Replacements in a minibinder against the toxin RelE

The target is the addiction module toxin RelE from Eggerthellaceae.

Target sequence: MSAGNQRFKVRFFNAAAARDYQSLDGSMKKLVDVGLAKLRVRADEIGKPLGGSLASCKELKYRNAGIRVVFRIVDDVVEILEVVEIVAIGRRDKGEVFSKAERRLERGED

Starting binder sequence: GEEDERYERFLDTIAGAMKRIAGHIGEPNGVRLFMDEVRAVAREKGVELSERELRDARAIFRQFAAEAAKSPAALERIKKFFA

Predicted complex (target, then binder):
């Protein structure tokens, strides 16, 4: 049954990106899944553009959960490149958060 | 930022509503019950949802309901996932 407003398909870019998601606890998976459902409806209107080697990508923030999701849109498909849990205390600057997304894009879907 | 907070509050509201009606996802009146709970959760959190956000909430529920409709196993998985 179609939702009527579903405009995008969502997939994980590769197995590593899927494992990022699978490593979350159940309450985080719920929030991420609701977010993915919203992407299926409105991916082109949400998310913050990224720059540099990730200029084709956007991020979604789950600030209270400390989770960020990196995705890109190719035609009608949303590809999830990275799901990361961010622990602010003692961490390096934000630039290093999405290094997995950069490597995954460079290496391809494998 | 304010956009990030609004997005996050929307997702929290939807997840909260899904949890409240998890046992009813497969029922004919499931979408109505869900939307009632979305409004209730939003009121409790002090969140004002736009008409567009309410349409998005309904579309999100329909995605999960459609997945649940594929088989009895799928229904049980979705119920447990949100319970």
């Amino acid at each position: 049954m179609s939702a009527g407003n579903q405009r995008f398909k969502v997939r994980f870019f590769n197995a590593a990106a899927a494992r990022d998601y699978q490593s979350l606890d159940g309450s985080m998976k719920k929030l991420v899944d609701v977010g993915l459902a919203k992407l299926r409806v409105r991916a082109d209107e949400i998310g913050k553009p990224l720059g540099g080697s990730l200029a084709s990508c956007k991020e979604l923030k789950y600030r209270n959960a400390g989770i960020r999701v990196v995705f890109r849109i190719v035609d009608d498909v949303v590809e999830i490149l990275e799901v990361v849990e961010i622990v602010a205390i003692g961490r390096r600057d934000k630039g290093e958060v999405f290094s997995k997304a950069e490597r995954r894009l460079e290496r391809g879907e494998d | 930022g304010e956009e990030d907070e609004r997005y996050e509050r929307f997702l929290d509201t939807i997840a909260g509503a899904m949890k409240r009606i998890a046992g009813h996802i497969g029922e004919p009146n499931g979408v109505r019950l869900f939307m009632d709970e979305v409004r209730a959760v939003a009121r409790e959190k002090g969140v004002e949802l736009s008409e567009r956000e309410l349409r998005d909430a309904r579309a999100i529920f329909r995605q999960f309901a459609a997945e649940a409709a594929k088989s009895p196993a799928a229904l049980e998985r979705i119920k447990k996932f949100f319970a």

All structures and binding outcomes here are computed predictions, and none comes from an assay.

The starting binder is the first reference, the design that a mutant must beat to be kept. The first mutant carries Q63F in helix 3, where Q63 lies against target Q6, A37 and R40 and hydrogen bonds to R40 and the A37 backbone. The predicted effect on affinity is strongly detrimental. The mutant has no reliable placement on the target, plausibly because a phenyl ring cannot supply the amide's hydrogen bonds.

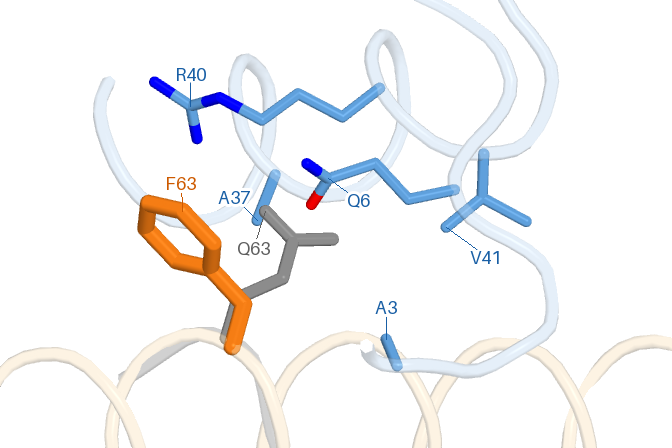
Q63F laid onto the reference pose near target Q6, A37 and R40, with the old side chain gray, the new one orange and target residues blue. Only one of the repeated predictions is pictured each time, with dashes for its possible hydrogen bonds; some don't hold up in repeat predictions, and the text doesn't count them.

The next mutant combines E5D in helix 1 with F81Y and F82M in helix 4. Binder E5 forms a salt bridge with target R63, F81 rests on target K29, K30 and D33, and F82 grazes target K30 and V34. This variant is predicted to bind about as well as the reference and is not kept. D5 retains the salt bridge, Y81 adds hydrogen bonds with target K29, K30 and D33, and M82 only brushes K30. Binder F64 loses its contact with target A37, so gains and losses may cancel.

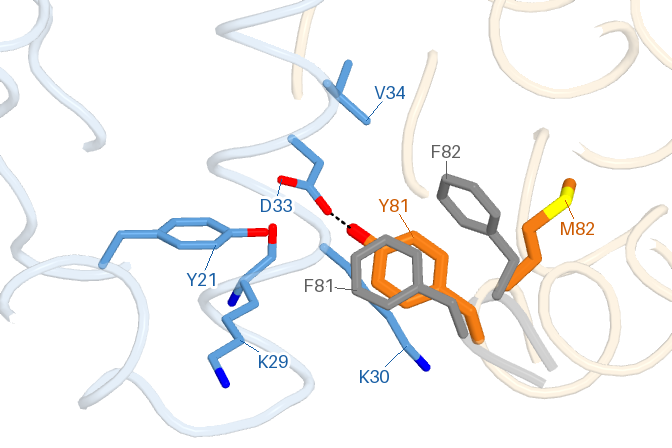
F81Y and F82M beside target K29, K30, D33 and V34.

I60E replaces a helix 3 isoleucine that sits against target A37 and K38. The prediction is a far poorer binder than the reference. No dependable complex emerges. A carboxylate might seem a good partner for K38, but this position probably needs a nonpolar surface to cover the alanine and the lysine's hydrocarbon stem.

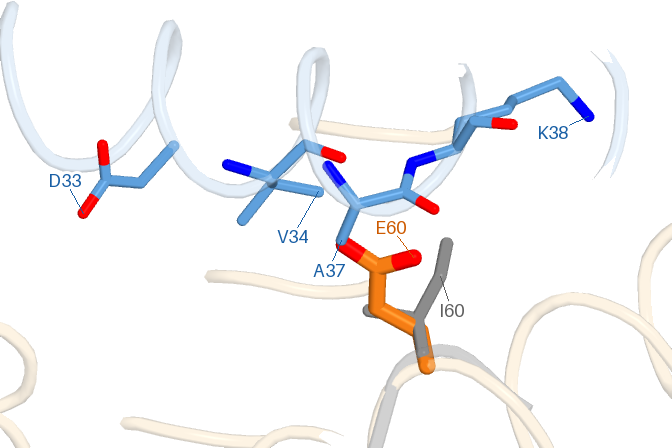
I60E laid onto the reference pose, with target A37 and K38.

Q63R exchanges the helix 3 glutamine that hydrogen bonds to target R40 and the A37 backbone. Predicted binding drops sharply, and the binder's position becomes uncertain. Arginine can donate hydrogen bonds, but it is longer than glutamine and would bring a positive charge close to R40, either of which could spoil the fit.

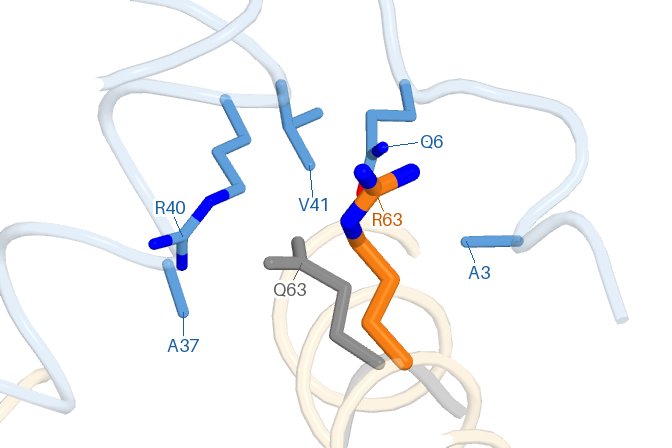
Q63R laid onto the reference pose, with target Q6, A37 and R40.

F34L alters a residue in binder helix 2 that has no consistent contact with the target. With F34L in place, the binder is predicted to underperform the reference by a wide margin, and it finds no settled pose. Interface contacts do not explain this. The ring may support the binder's own fold.

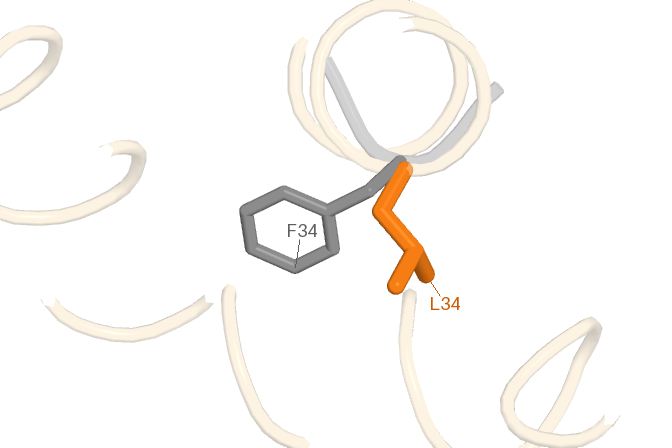
F34L laid onto the reference pose, with no target residue near enough to draw.

E8R reverses a charge in helix 1, where E8 lies along target R63 and N64 and hydrogen bonds to their backbone. In the prediction, the binder appears to bind less tightly. Its new contacts cannot be assigned with confidence. A carboxylate can accept hydrogen bonds from the loop's backbone amides, whereas arginine cannot and may also be repelled by R63.

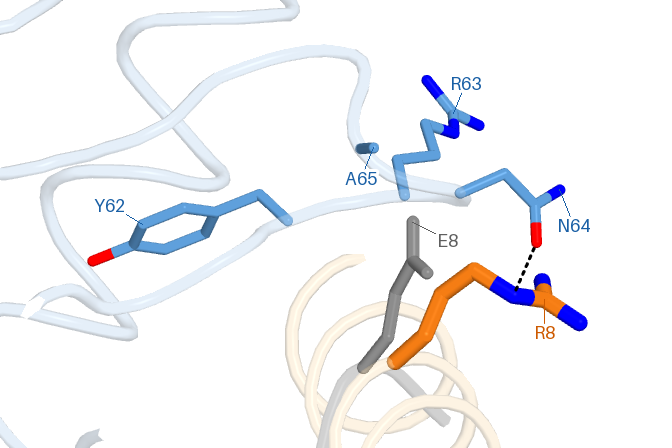
E8R beside target Y62, R63, N64 and A65.

Y7K replaces the helix 1 tyrosine that leans on target K38 and L60. The expected effect on affinity is severely detrimental, with no trustworthy bound arrangement. The likely cost is losing the ring's packing while placing a positive charge beside K38.

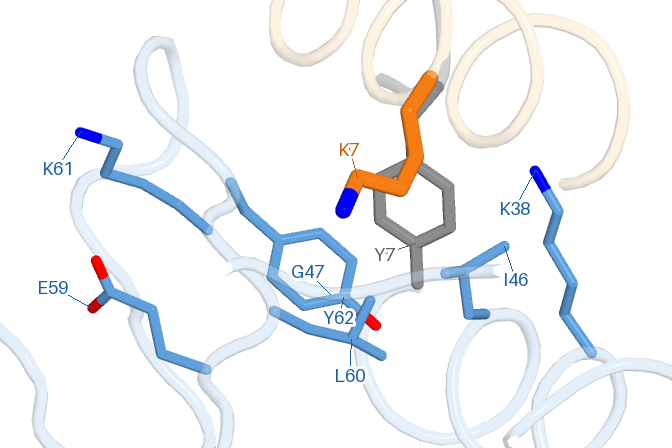
Y7K among target K38, L60, K61 and Y62.

I14R changes another helix 1 residue, an isoleucine in contact with target V34. The variant is predicted to bind the target far worse, and it does not dock convincingly. Isoleucine against valine is a hydrophobic match, which a long, charged side chain probably disrupts.

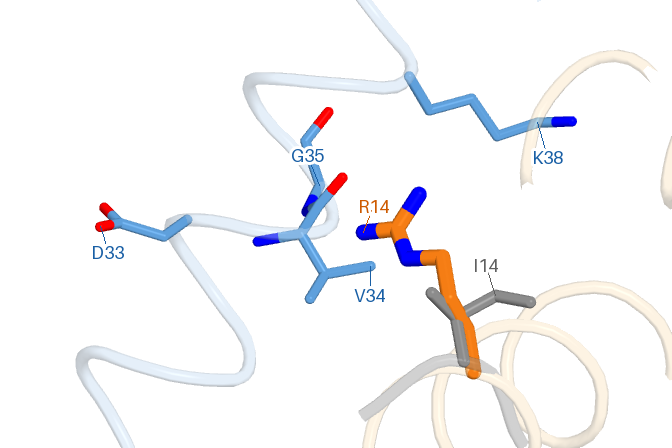
I14R laid onto the reference pose, with target D33, V34, G35 and K38.

F81M replaces the helix 4 ring that rests on target K29, K30 and D33. The prediction is a better binder than the reference, and this mutant becomes the new reference. M81 lies against K30 and D33 but no longer against K29. No added contact accounts for the gain, though flexible methionine may settle more easily on this surface.

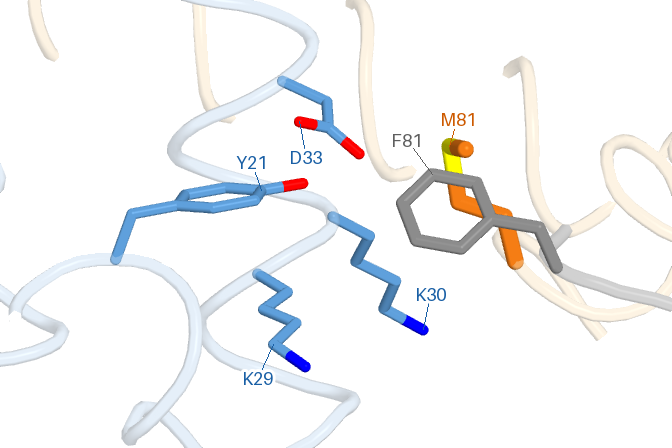
F81M beside target Y21, K29, K30 and D33.

With M81 carried forward, D4E in helix 1 is combined with D56L and F64D in helix 3. Binder D4 pairs with target K61, D56 forms salt bridges with target K38 and R42, and F64 covers target D33 and A37. Given these replacements, computed binding falls steeply, and no clear pose remains. Leucine cannot form the salt bridges, and D64 would face the like charge of D33. Either could hurt, but the three changes cannot be separated.

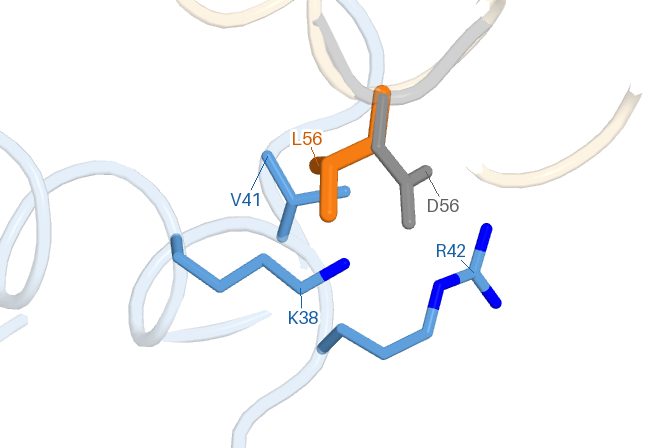
D56L laid onto the reference pose, with target K38, V41 and R42.

Another mutant joins A15E and K19E in helix 1 to M81F in helix 4. Binder A15 skims target L31 and V34, K19 just reaches target K30, and M81 contacts target K30 and D33. With all three in place, the binder is expected to fall far short of the reference. Its placement is unresolved. The return to F81 undoes an earlier gain, and a charge at position 15 may be poorly tolerated beside two nonpolar target residues.

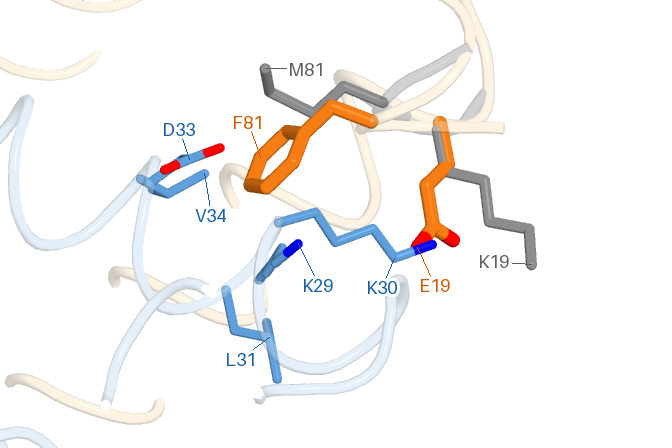
M81F and K19E laid onto the reference pose, with target K29, K30, L31, D33 and V34.

R52K alters a helix 3 arginine that forms a salt bridge with target E45 and lies against target R42 despite their like charges. As modelled, the binder appears to bind much less tightly, without a reliable pose. Lysine keeps the charge, so positive charge alone is evidently not enough here. Its more concentrated charge may be harder to accommodate beside R42.

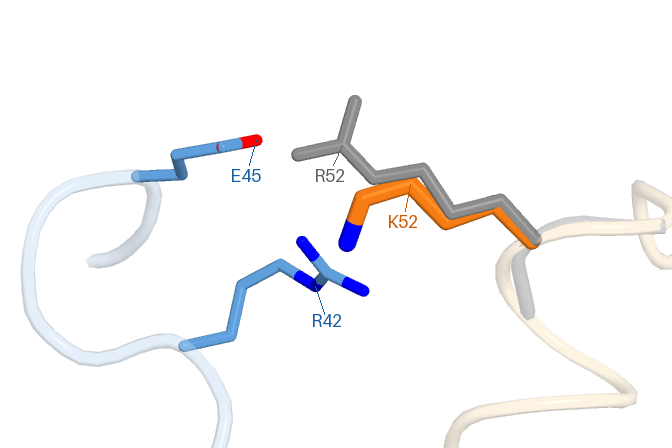
R52K laid onto the reference pose, with target R42 and E45.

F82V shrinks a helix 4 residue that, in the current reference, presses against target K30 and V34. The predicted effect on affinity is strongly detrimental. The complex is too uncertain to read new contacts from. Valine may be too short to reach this patch, and its branched shape is also less favorable in a helix.

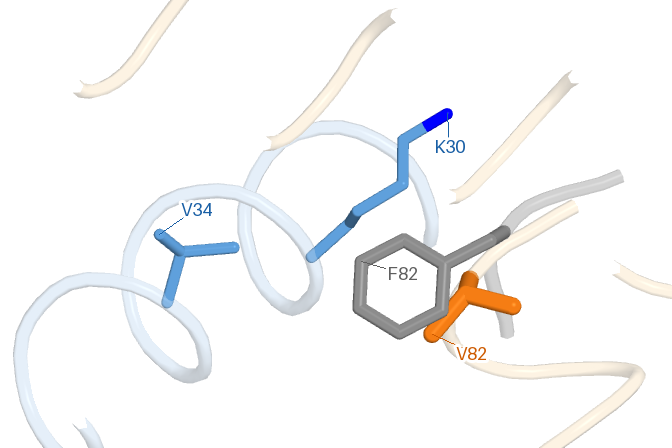
F82V beside target K30 and V34.

Q63E puts an acid in place of the helix 3 amide that bonds to target R40 and the A37 backbone. The variant is predicted to bind the target much worse, and no convincing complex forms. Glutamate has nearly the same shape and could attract R40, but it cannot donate a hydrogen bond to a backbone carbonyl. Together with Q63F and Q63R, this suggests that the site needs both glutamine's size and its neutral amide.

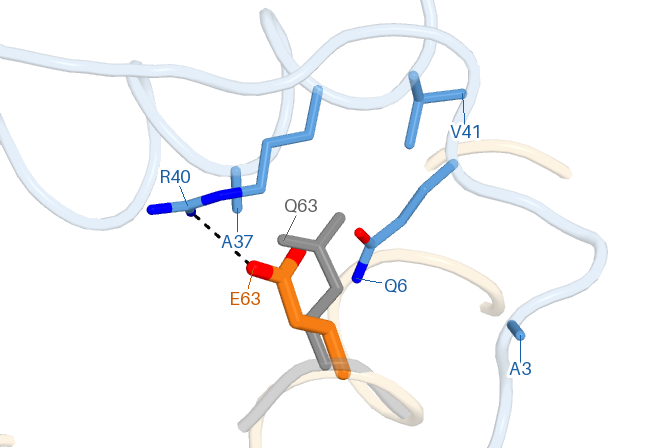
Q63E beside target Q6, A37, R40 and V41.

L11I in helix 1 comes with R52I and F64P in helix 3. Binder L11 nestles among target V34, G35, K38 and Y62, while R52 meets target R42 and E45, and F64 covers target D33 and A37. The computed result is a far poorer binder than the reference, with no well-defined position on the target. Proline probably distorts helix 3, and isoleucine may fit the leucine's site badly, but no replacement is tested alone.

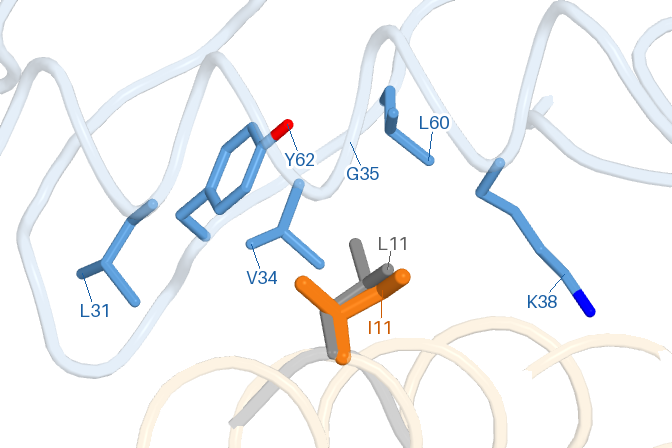
L11I laid onto the reference pose, with target V34, G35, K38 and Y62.

F64Y adds a hydroxyl to the helix 3 ring lying over target D33 and A37. Predicted binding rises, and the mutant, now carrying Y64 and M81, becomes the reference. Y64 stays against A37 and gains hydrogen bonds to target D33 and to the backbone of D33 and V34. Elsewhere, binder E8 picks up packing against target N64. The likely benefit is that the ring keeps its place while the hydroxyl engages polar groups that phenylalanine could not.

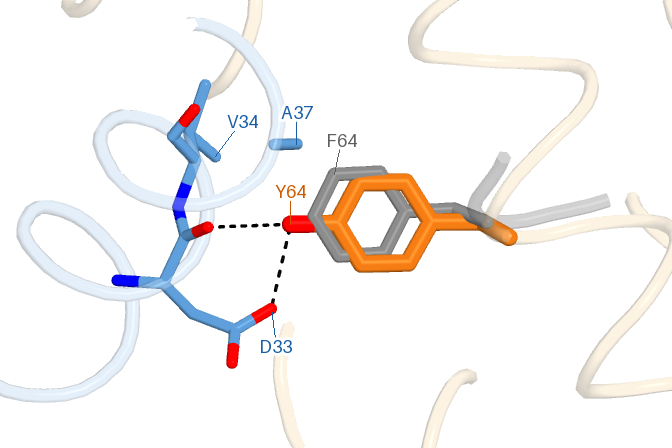
F64Y beside target D33, V34 and A37.

The following mutant combines Y7D in helix 1, A66E in helix 3 and M81F in helix 4. In the reference, Y7 touches target L60 and Y62 and hydrogen bonds to the latter, A66 has no lasting target contact, and M81 lies on target K30 and D33. With these in place, the binder is predicted to outperform the reference, and all three are carried forward.

Binder D7 forms a salt bridge with target K38, E66 only grazes target Q6, and F81 contacts target K29, K30 and D33, with a backbone hydrogen bond to K30. Binder L11 gains contact with target K38, I60 reaches target V34, and R62 hydrogen bonds to target N5. The salt bridges from binder D4 and E5 to target K61 and R63 are lost. Pairing with K38 is a plausible source of the gain and fits the poor showing of Y7K, although this mutant does not isolate it.

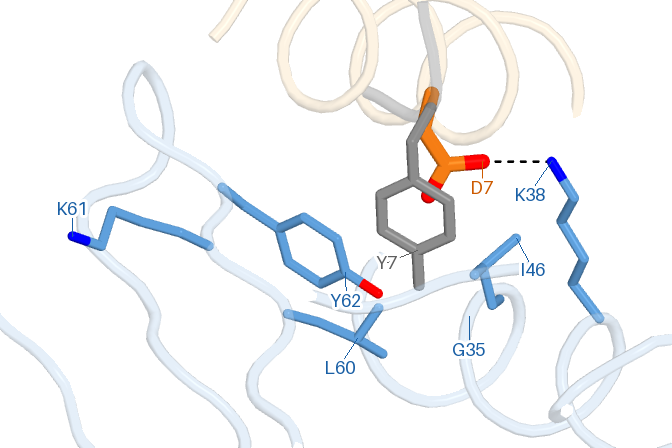
Y7D among target K38, L60, K61 and Y62.

R52Q removes the charge from the helix 3 position that lies against target R42 and pairs with target E45. In the prediction, the binder appears to bind about as tightly, so the reference keeps R52. Q52 still touches R42, and binder A59 gains contact with target V41. Losing the salt bridge may be offset by losing the repulsion from R42. Lysine would retain that repulsion, although it was tried in an earlier reference and the contacts do not fully explain the contrast.

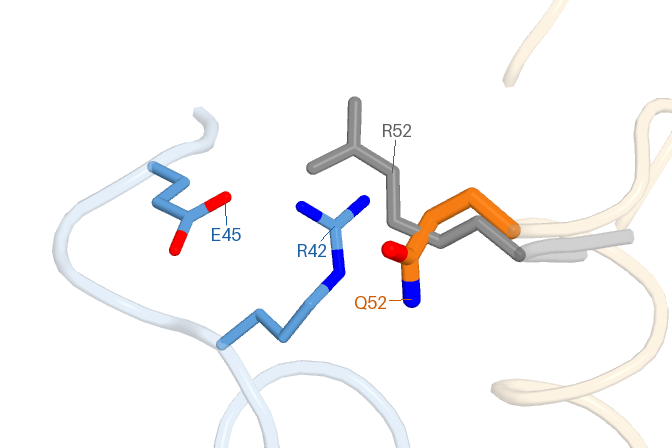
R52Q beside target R42 and E45.

E8M in helix 1 is combined with E66Y in helix 3 and F82W in helix 4. Binder E8 touches target Y62 and N64 and hydrogen bonds to the backbone of R63, N64 and A65. E66 brushes target Q6, and F82 rests on target K30 and V34. The predicted effect on affinity is detrimental, and the reference stands.

M8 lies against target L31, Y62 and A65 without the hydrogen bonds, Y66 reaches target M1, and W82 keeps the old ring's partners. Binder K19 gains contact with target K30, but L11 leaves target K38, and hydrogen bonds from binder R62 to target N5 and from Y64 to the target D33 backbone disappear. Losing glutamate's hold on the loop is a reasonable explanation, consistent with E8R, though the other replacements may contribute.

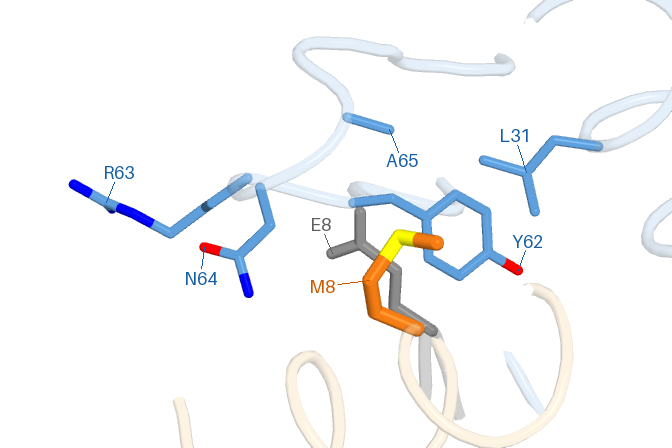
E8M beside target L31, Y62, R63, N64 and A65.

The best design overall is the reference established by Y7D, A66E and M81F. Because position 81 returns to phenylalanine, it differs from the start only by Y7D, F64Y and A66E. It is predicted to bind far better than the starting binder, with a confidently modelled interface.

Final binder sequence: GEEDERDERFLDTIAGAMKRIAGHIGEPNGVRLFMDEVRAVAREKGVELSERELRDARAIFRQYAEEAAKSPAALERIKKFFA

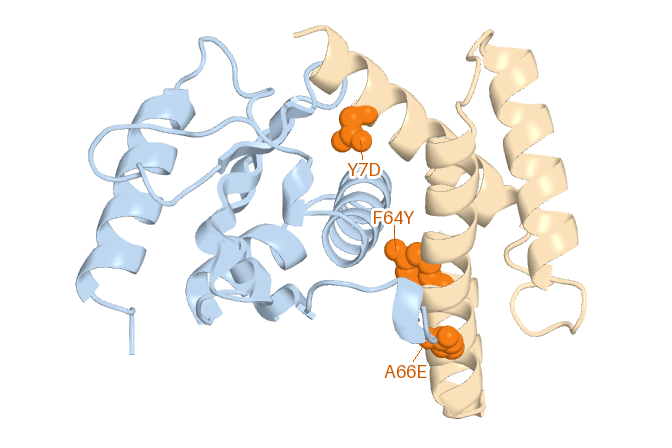
The whole final complex, with the target pale blue, the binder pale orange and side chains that differ from the start as orange spheres.

For this target, the predictions favor a binder that covers the helix from K29 to V41 with nonpolar side chains and adds closely matched polar ones. Binder F10, L11, I14 and I60 supply the packing around target V34, G35, A37 and K38. A large hydrophobic residue at binder position 82 covers target K30 and V34. Position 81 is more permissive: methionine is favored as a single replacement, yet the best design has phenylalanine.

Among the polar contacts, the predictions favor glutamine at binder position 63 for target A37 and R40, tyrosine at 64 for target D33 and V34, and glutamate at 8 for the backbone of the target's R63 to A65 loop. Aspartates at binder positions 7 and 56 complement target K38 and R42, though the evidence for both comes from combined replacements. Position 52 accepts arginine or glutamine.

The predictions disfavor putting charge into the hydrophobic contacts, as in I14R and I60E, and disfavor positive residues at binder positions 7 and 8 or lysine at 52. They also argue against replacing Q63 or shrinking binder F82 or F34, even though F34 has no steady contact with the target.